Mutating a nanobody against archaeal SepF

The target was the cell division protein SepF from a Candidatus Aenigmatarchaeota archaeon, possibly a single domain of it. The site combined a helical face with neighbouring strands and loops. All structures and binding effects described here were inferred by computation, not measured.

Target sequence: MGLLSDLFKGLKAEEDLMEVPEEGEERPRVNVRVEKLHDFVDVERISRLLKEGNIIFLKTAELQKKDLGEFQNSVQKLKRNCTQFGWDIVGLEEGYLILTPAFARIER

Starting nanobody: QVQLVESGGGLVQAGGSLRLSCAASGSLFGINYMGWYRQAPGKQRELVAAILSETLTKYADSVKGRFTLSRDNAKNTVYLQMNSLKPEDTAVYYCNVFSVDSYWGQGTQVTVSS

Predicted starting complex, target first:
């Protein structure tokens, strides 16, 4: 009765004092941002958002309408940045691109 | 990789018509636009027509009303119907497909004689 019972009471009391929050654990959130590419200068802004760990759904149709050459140059720069930083990039129909930071890959 | 097969070029008299086609094959995921550029000797390559979306097709001013770009999605093919051809339309015509990378056809010569 002595030592074994006291040991069990000690373990039980310590477990009863432990409080594990069921809802306090923070899970990292990944933001998916819907952005628009207005011009070549926007490449730096989009790249900064990717460095911050955002997934980018990028609308480019208005830039394509305005200046196809600037659109192509902007995508080339984005692609170079993706290669440099380990990001991923893919085109979609209707002038959308998806860009993902290094922790994510686009399945094709 | 995207492969482009162009056809339909040739020699035609002024006022005549030609229909260019460009069949795309290979890894076609994520194509943003399809279209045609042209380059005359000593000039820069210029846009002729491009389908940018289901609701937007862009034409160069010099061809508007004479050329019609259309797409057959089932065949992954674009067509450039060229009517009322003029000697200044003489050029090498290039199919262009853009996704994240730009893909170009080999070019097809269009020659419009007086």
């Amino acid at each position: 009765m002595g030592l074994l019972s006291d040991l069990f009471k000690g373990l039980k009391a310590e477990e009863d004092l432990m409080e594990v929050p069921e809802e306090g654990e923070e899970r990292p959130r990944v933001n998916v941002r819907v952005e628009k590419l207005h011009d070549f200068v926007d490449v730096e802004r989009i790249s900064r958002l990717l460095k911050e760990g955002n997934i980018i759904f990028l609308k480019t149709a208005e830039l394509q309408k305005k200046d196809l050459g600037e659109f192509q140059n902007s995508v080339q720069k984005l692609k170079r940045n993706c290669t440099q930083f380990g990001w991923d990039i893919v085109g979609l129909e209707e002038g959308y691109l998806i860009l993902t930071p290094a922790f994510a890959r686009i399945e094709r | 990789q995207v492969q482009l097969v162009e056809s339909g070029g040739g020699l035609v008299q002024a006022g005549g018509s030609l229909r260019l086609s460009c069949a795309a094959s290979g890894s076609l995921f994520g194509i943003n636009y399809m279209g045609w550029y042209r380059q005359a000797p000593g000039k820069q390559r210029e846009l002729v027509a491009a389908i940018l979306s289901e609701t937007l097709t862009k034409y160069a001013d010099s061809v508007k009303g004479r050329f019609t770009l259309s797409r057959d999605n089932a065949k992954n093919t674009v067509y450039l119907q060229m009517n009322s051809l003029k000697p200044e339309d003489t050029a090498v015509y290039y199919c262009n497909v853009f996704s994240v990378d730009s893909y170009w056809g080999q070019g097809t010569q269009v020659t419009v004689s007086s």

Numbering is sequential along each chain, and residues belong to the binder unless marked as target or SepF. Initially, Y33, L47, L52, L56 and F98 lay against the helical face, which included target L68 and F71. F29 and V100 reached the strands around target V90, and D101 formed a salt bridge with target K79. Each candidate was made from the best design so far, the incumbent, and compared with it.

L28I ranked about level with the start and was not kept. Neither side chain at this CDR1 position made lasting contact with SepF.

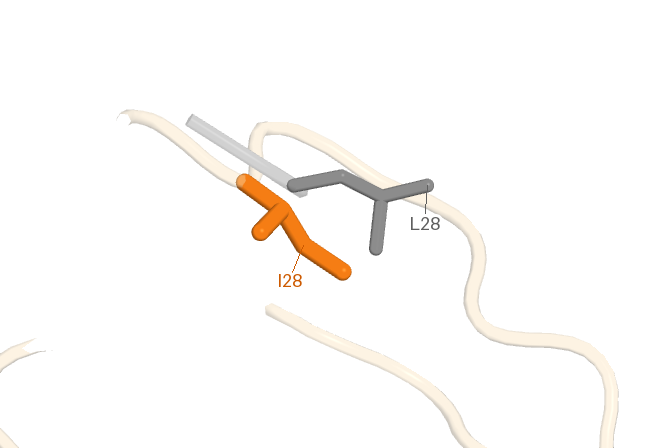
L28I, with no target residue near enough to draw; close-ups show old side chains in gray, new ones in orange and target residues in blue. In every panel, a dashed line is a polar contact in that particular model; the text goes by what most predictions agree on, which may be fewer bonds.

F29I/S53A was predicted to be tolerated, without gain. Isoleucine only grazed the strand where phenylalanine had covered target V90 and L92. In CDR2, A53 met target A61 and E94, and its backbone hydrogen-bonded to target Q64. Gains and losses may have cancelled.

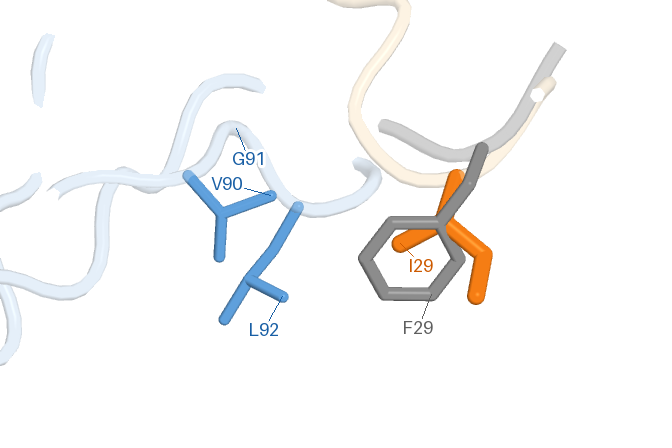
F29I beside target V90, G91 and L92.

K58W/F98M ranked far worse. K58 had hydrogen-bonded to the backbone of target K65, and the F98 ring had rested on target F71, Q72 and V75. The candidate could not be placed reliably, and the cost of each mutation remained unknown.

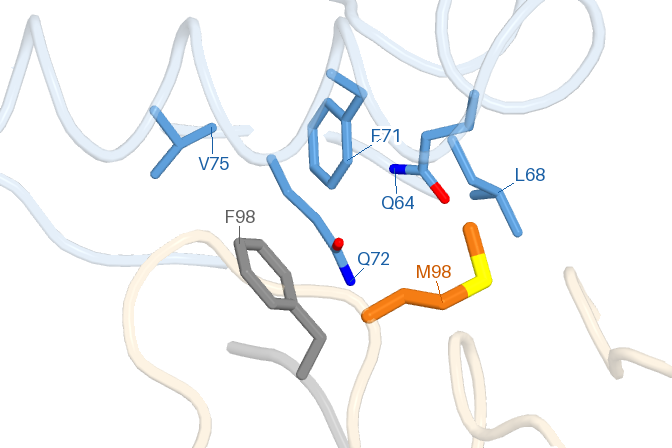
F98M laid onto the incumbent's pose, near target F71, Q72 and V75.

With F29S/V100Q, the modelled interaction got much weaker. No dependable pose emerged, plausibly because polar side chains had replaced both hydrophobic groups flanking target V90.

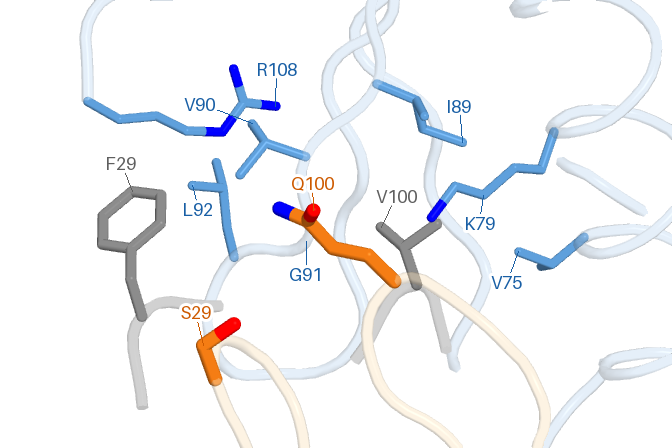
V100Q and F29S with target K79, I89, V90 and L92.

M34E left the ranking essentially unchanged and was set aside. Position 34 had no stable contact with SepF, with or without the charge.

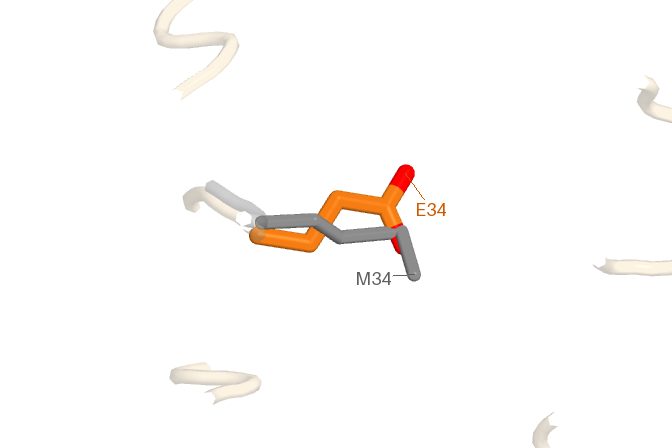
M34E, with no target residue within drawing range.

M34E/S99A ranked better and became the incumbent. Neither position engaged SepF, but neighbouring V100 gained packing against target V75. Since M34E alone had been neutral, A99 probably helped, by itself or with E34, perhaps by adjusting CDR3.

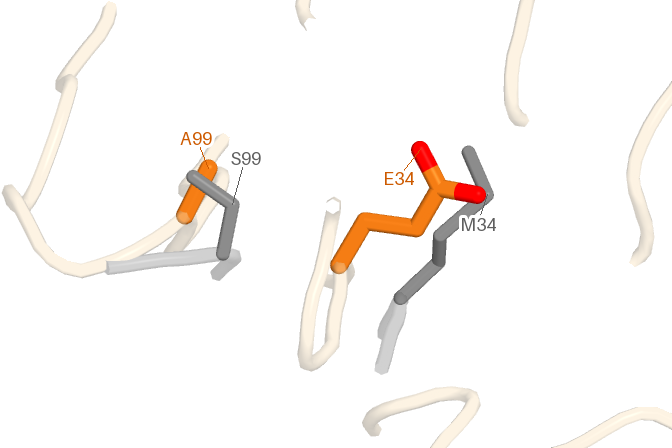
S99A and M34E, with no target residue close enough to show.

S53D/V100L was predicted to be severely damaging, and its placement was uncertain. Aspartate could have been repelled by target E94, which S53 had brushed. Leucine could equally have crowded the space valine filled among target V75, K79, I89 and V90.

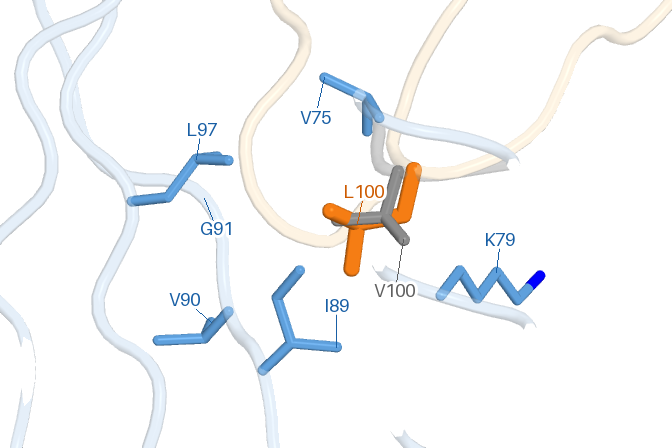
V100L among target V75, K79, I89 and V90.

G30E ranked lower. Where glycine had only skimmed target G91, glutamate reached target V90 and made a salt bridge with target R108. However, N32, L52 and V100 each lost packing on the helical face, which may have outweighed the new charge pair.

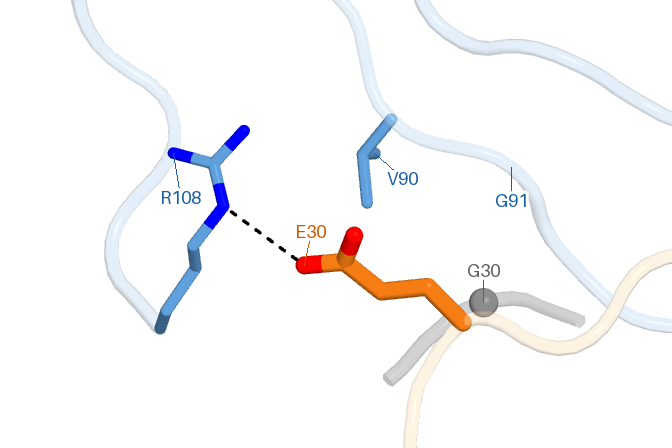
G30E near target V90, G91 and R108.

L52N/S53T was predicted to bind worse. Leucine had lain against target Q64 and L68, whereas asparagine hardly reached the former. T53 added a hydrogen bond to the backbone of target E94, apparently too little to offset the lost packing.

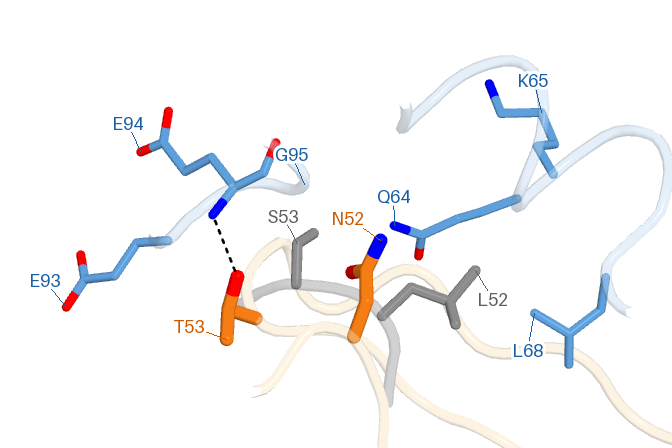
L52N and S53T with target Q64, L68 and E94.

N32L ranked higher and was carried forward. Asparagine had packed against target F71; leucine kept that contact and extended to target G91, G95 and L97. A nonpolar side chain seemed to suit this largely hydrophobic patch between helix and strands. The gain came although the salt bridge from D101 to target K79 was absent in this model.

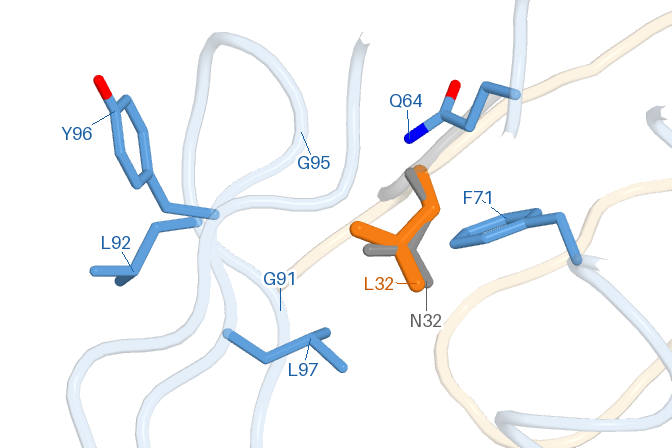
N32L among target F71, G91, G95 and L97.

L28I/T57I was predicted to be advantageous, and both mutations were kept. Neither position contacted SepF steadily, but S53 now hydrogen-bonded to target Q64 and rested on target E94. The earlier neutrality of L28I suggested an indirect effect of I57 on CDR2, though T57I was not tested alone.

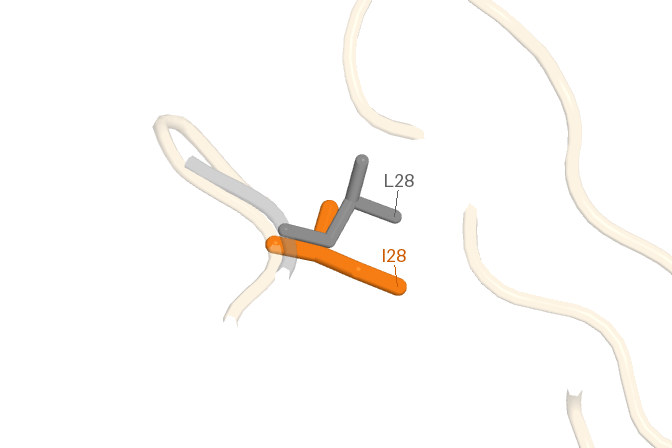
L28I, with no target residue near enough to appear.

F29N/F98L ranked far lower. N29 lost the ring's hold on target V90. L98 retained target F71 but gave up target Q72, V75 and Q76. Both aromatic rings had covered surface that their replacements did not, so either loss could have contributed.

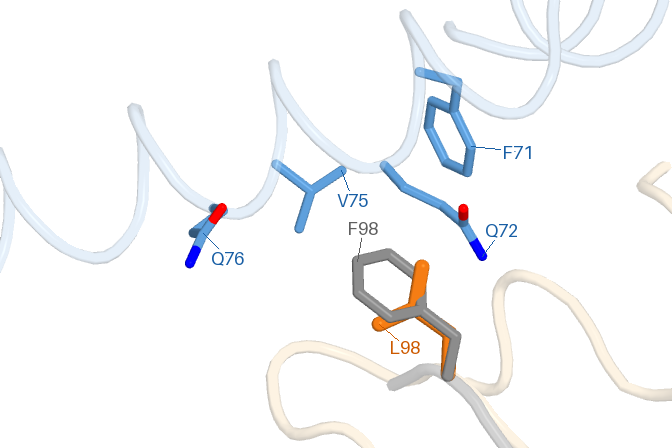
F98L facing target F71, Q72, V75 and Q76.

K58N/A99S weakened the modelled interaction. The faint contacts of lysine with target K65 and K66 vanished, while S99 just brushed target G91. These small changes explained little, although the result agreed with the earlier hint in favour of A99.

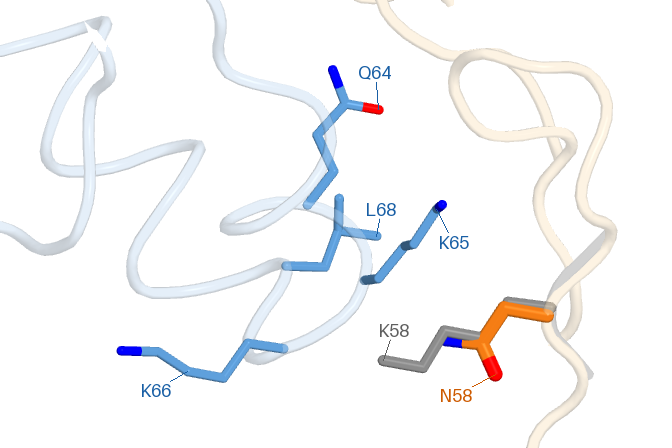
K58N near target K65, K66 and L68.

L32F was predicted to bind much worse. The ring still met target F71 and L97, and the I31 backbone gained a hydrogen bond to target G95, but F29 and V100 both lost target V90. The extra bulk probably displaced its neighbours.

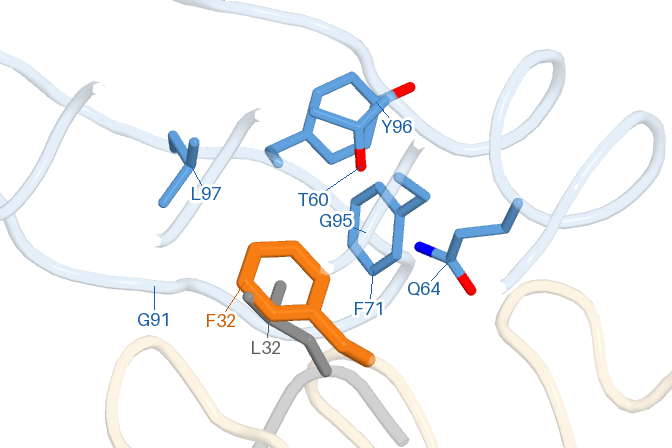
L32F among target F71, G95, Y96 and L97.

Y33L ranked about the same, so the incumbent stayed. Leucine preserved packing on target L68 while dropping tyrosine's contact with target F71 and its hydrogen bond to target Q72. Those interactions therefore looked dispensable here.

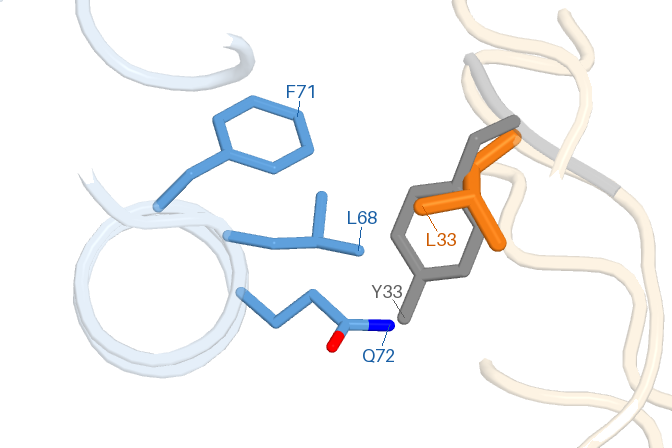
Y33L beside target L68, F71 and Q72.

F29L/L52I ranked worse. L29 still reached target V90 and added target R108, and I52 kept target Q64 and L68. Yet S53 lost its hydrogen bonding to target Q64 and its contact with target E94. Isoleucine's branching near the backbone may have disturbed CDR2, though the mutations were not separated.

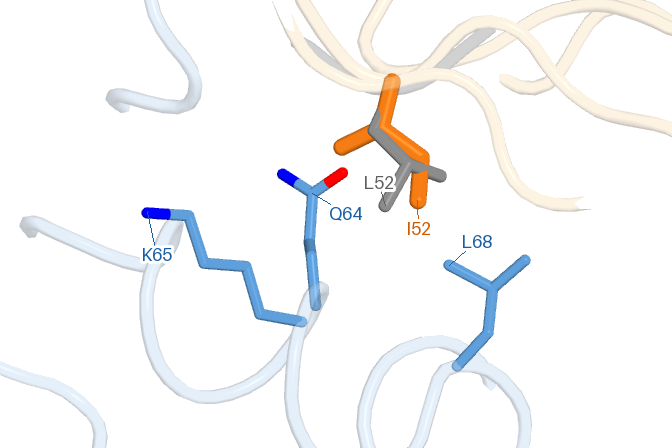
L52I with target Q64, K65 and L68.

Y33S/L52T was predicted to be damaging. S33 still hydrogen-bonded to target Q72 and T52 still met target Q64, but both smaller, polar residues left target L68. K58 moved against that leucine, apparently a poor substitute for the lost hydrophobic cover.

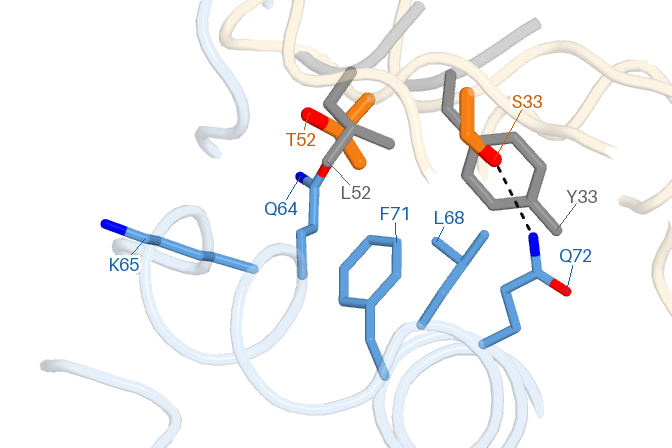
Y33S and L52T around target Q64, L68 and Q72.

For L32F/K58R, the modelled interaction got far weaker. Arginine hydrogen-bonded to the backbone of target K65, which lysine had only grazed. As with L32F alone, F29 left target V90, and here S53 also lost its bonds to target Q64. F32 was the likely liability, and R58 did not rescue it.

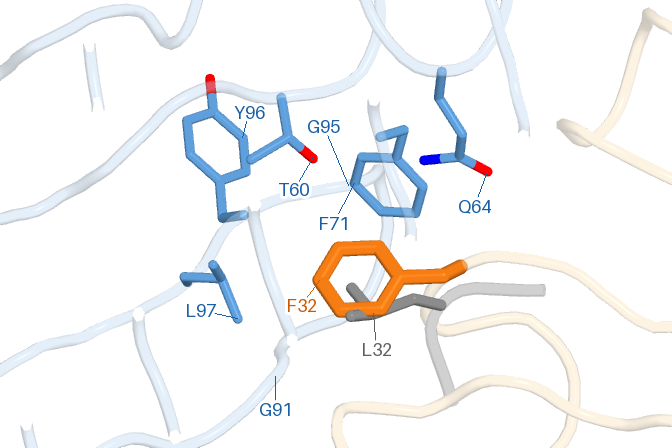
L32F with target F71, G91, G95 and L97.

I31L/D101E ranked much lower. I31 had scarcely met target L92; leucine packed against target L92 and E93 and made a backbone hydrogen bond with target G95. E101 preserved the salt bridge to target K79. However, the binder shifted and F29 lost target V90, suggesting that local gains came at the expense of the overall fit.

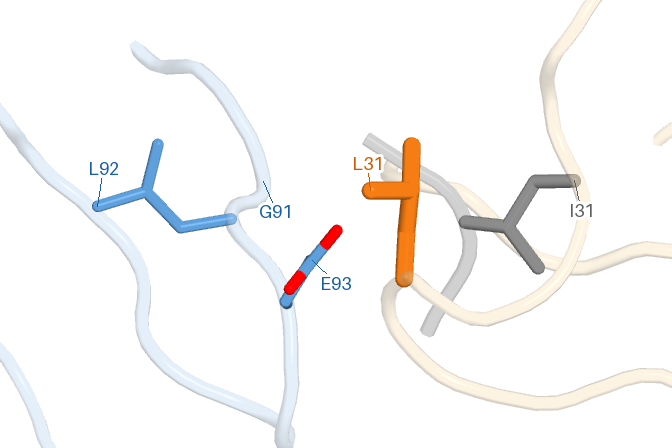
I31L beside target G91, L92 and E93.

The best design carried L28I/N32L/M34E/T57I/S99A. It ranked far better than the start, and its interface was predicted with confidence.

Final sequence: QVQLVESGGGLVQAGGSLRLSCAASGSIFGILYEGWYRQAPGKQRELVAAILSETLIKYADSVKGRFTLSRDNAKNTVYLQMNSLKPEDTAVYYCNVFAVDSYWGQGTQVTVSS

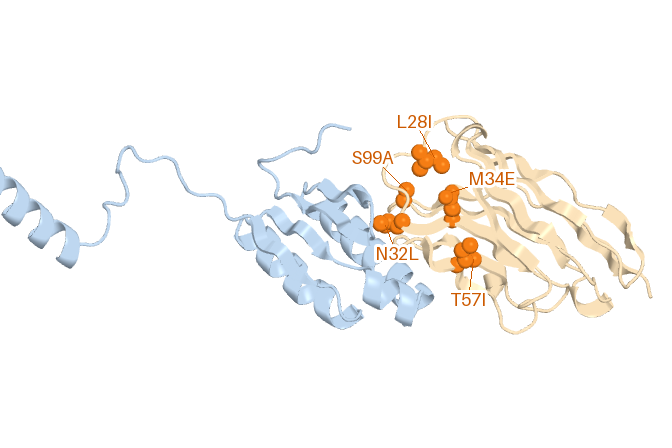
The final complex, with SepF pale blue, the binder pale orange and side chains that differ from the start as orange spheres.

Overall, the predictions favoured closely sized hydrophobic side chains across the helical face and strands. Position 32 did best with leucine against target F71 and L97, ahead of polar asparagine or bulky phenylalanine. Target L68 was best covered by L52 together with tyrosine or leucine at 33. The models also favoured keeping aromatic F98 on the helix, and F29 and compact V100 around target V90, although these, like L52, were changed only in paired mutations. Hydrogen bonds from S53 to target Q64 and the salt bridge from D101 to target K79 supplied polar contacts, while A99 and I57 may have helped indirectly.

The predictions disfavoured polar replacements at the hydrophobic contacts and extra bulk at 32. They also did not reward a new salt bridge or hydrogen bond when it came with the loss of packing around target L68, V75 or V90.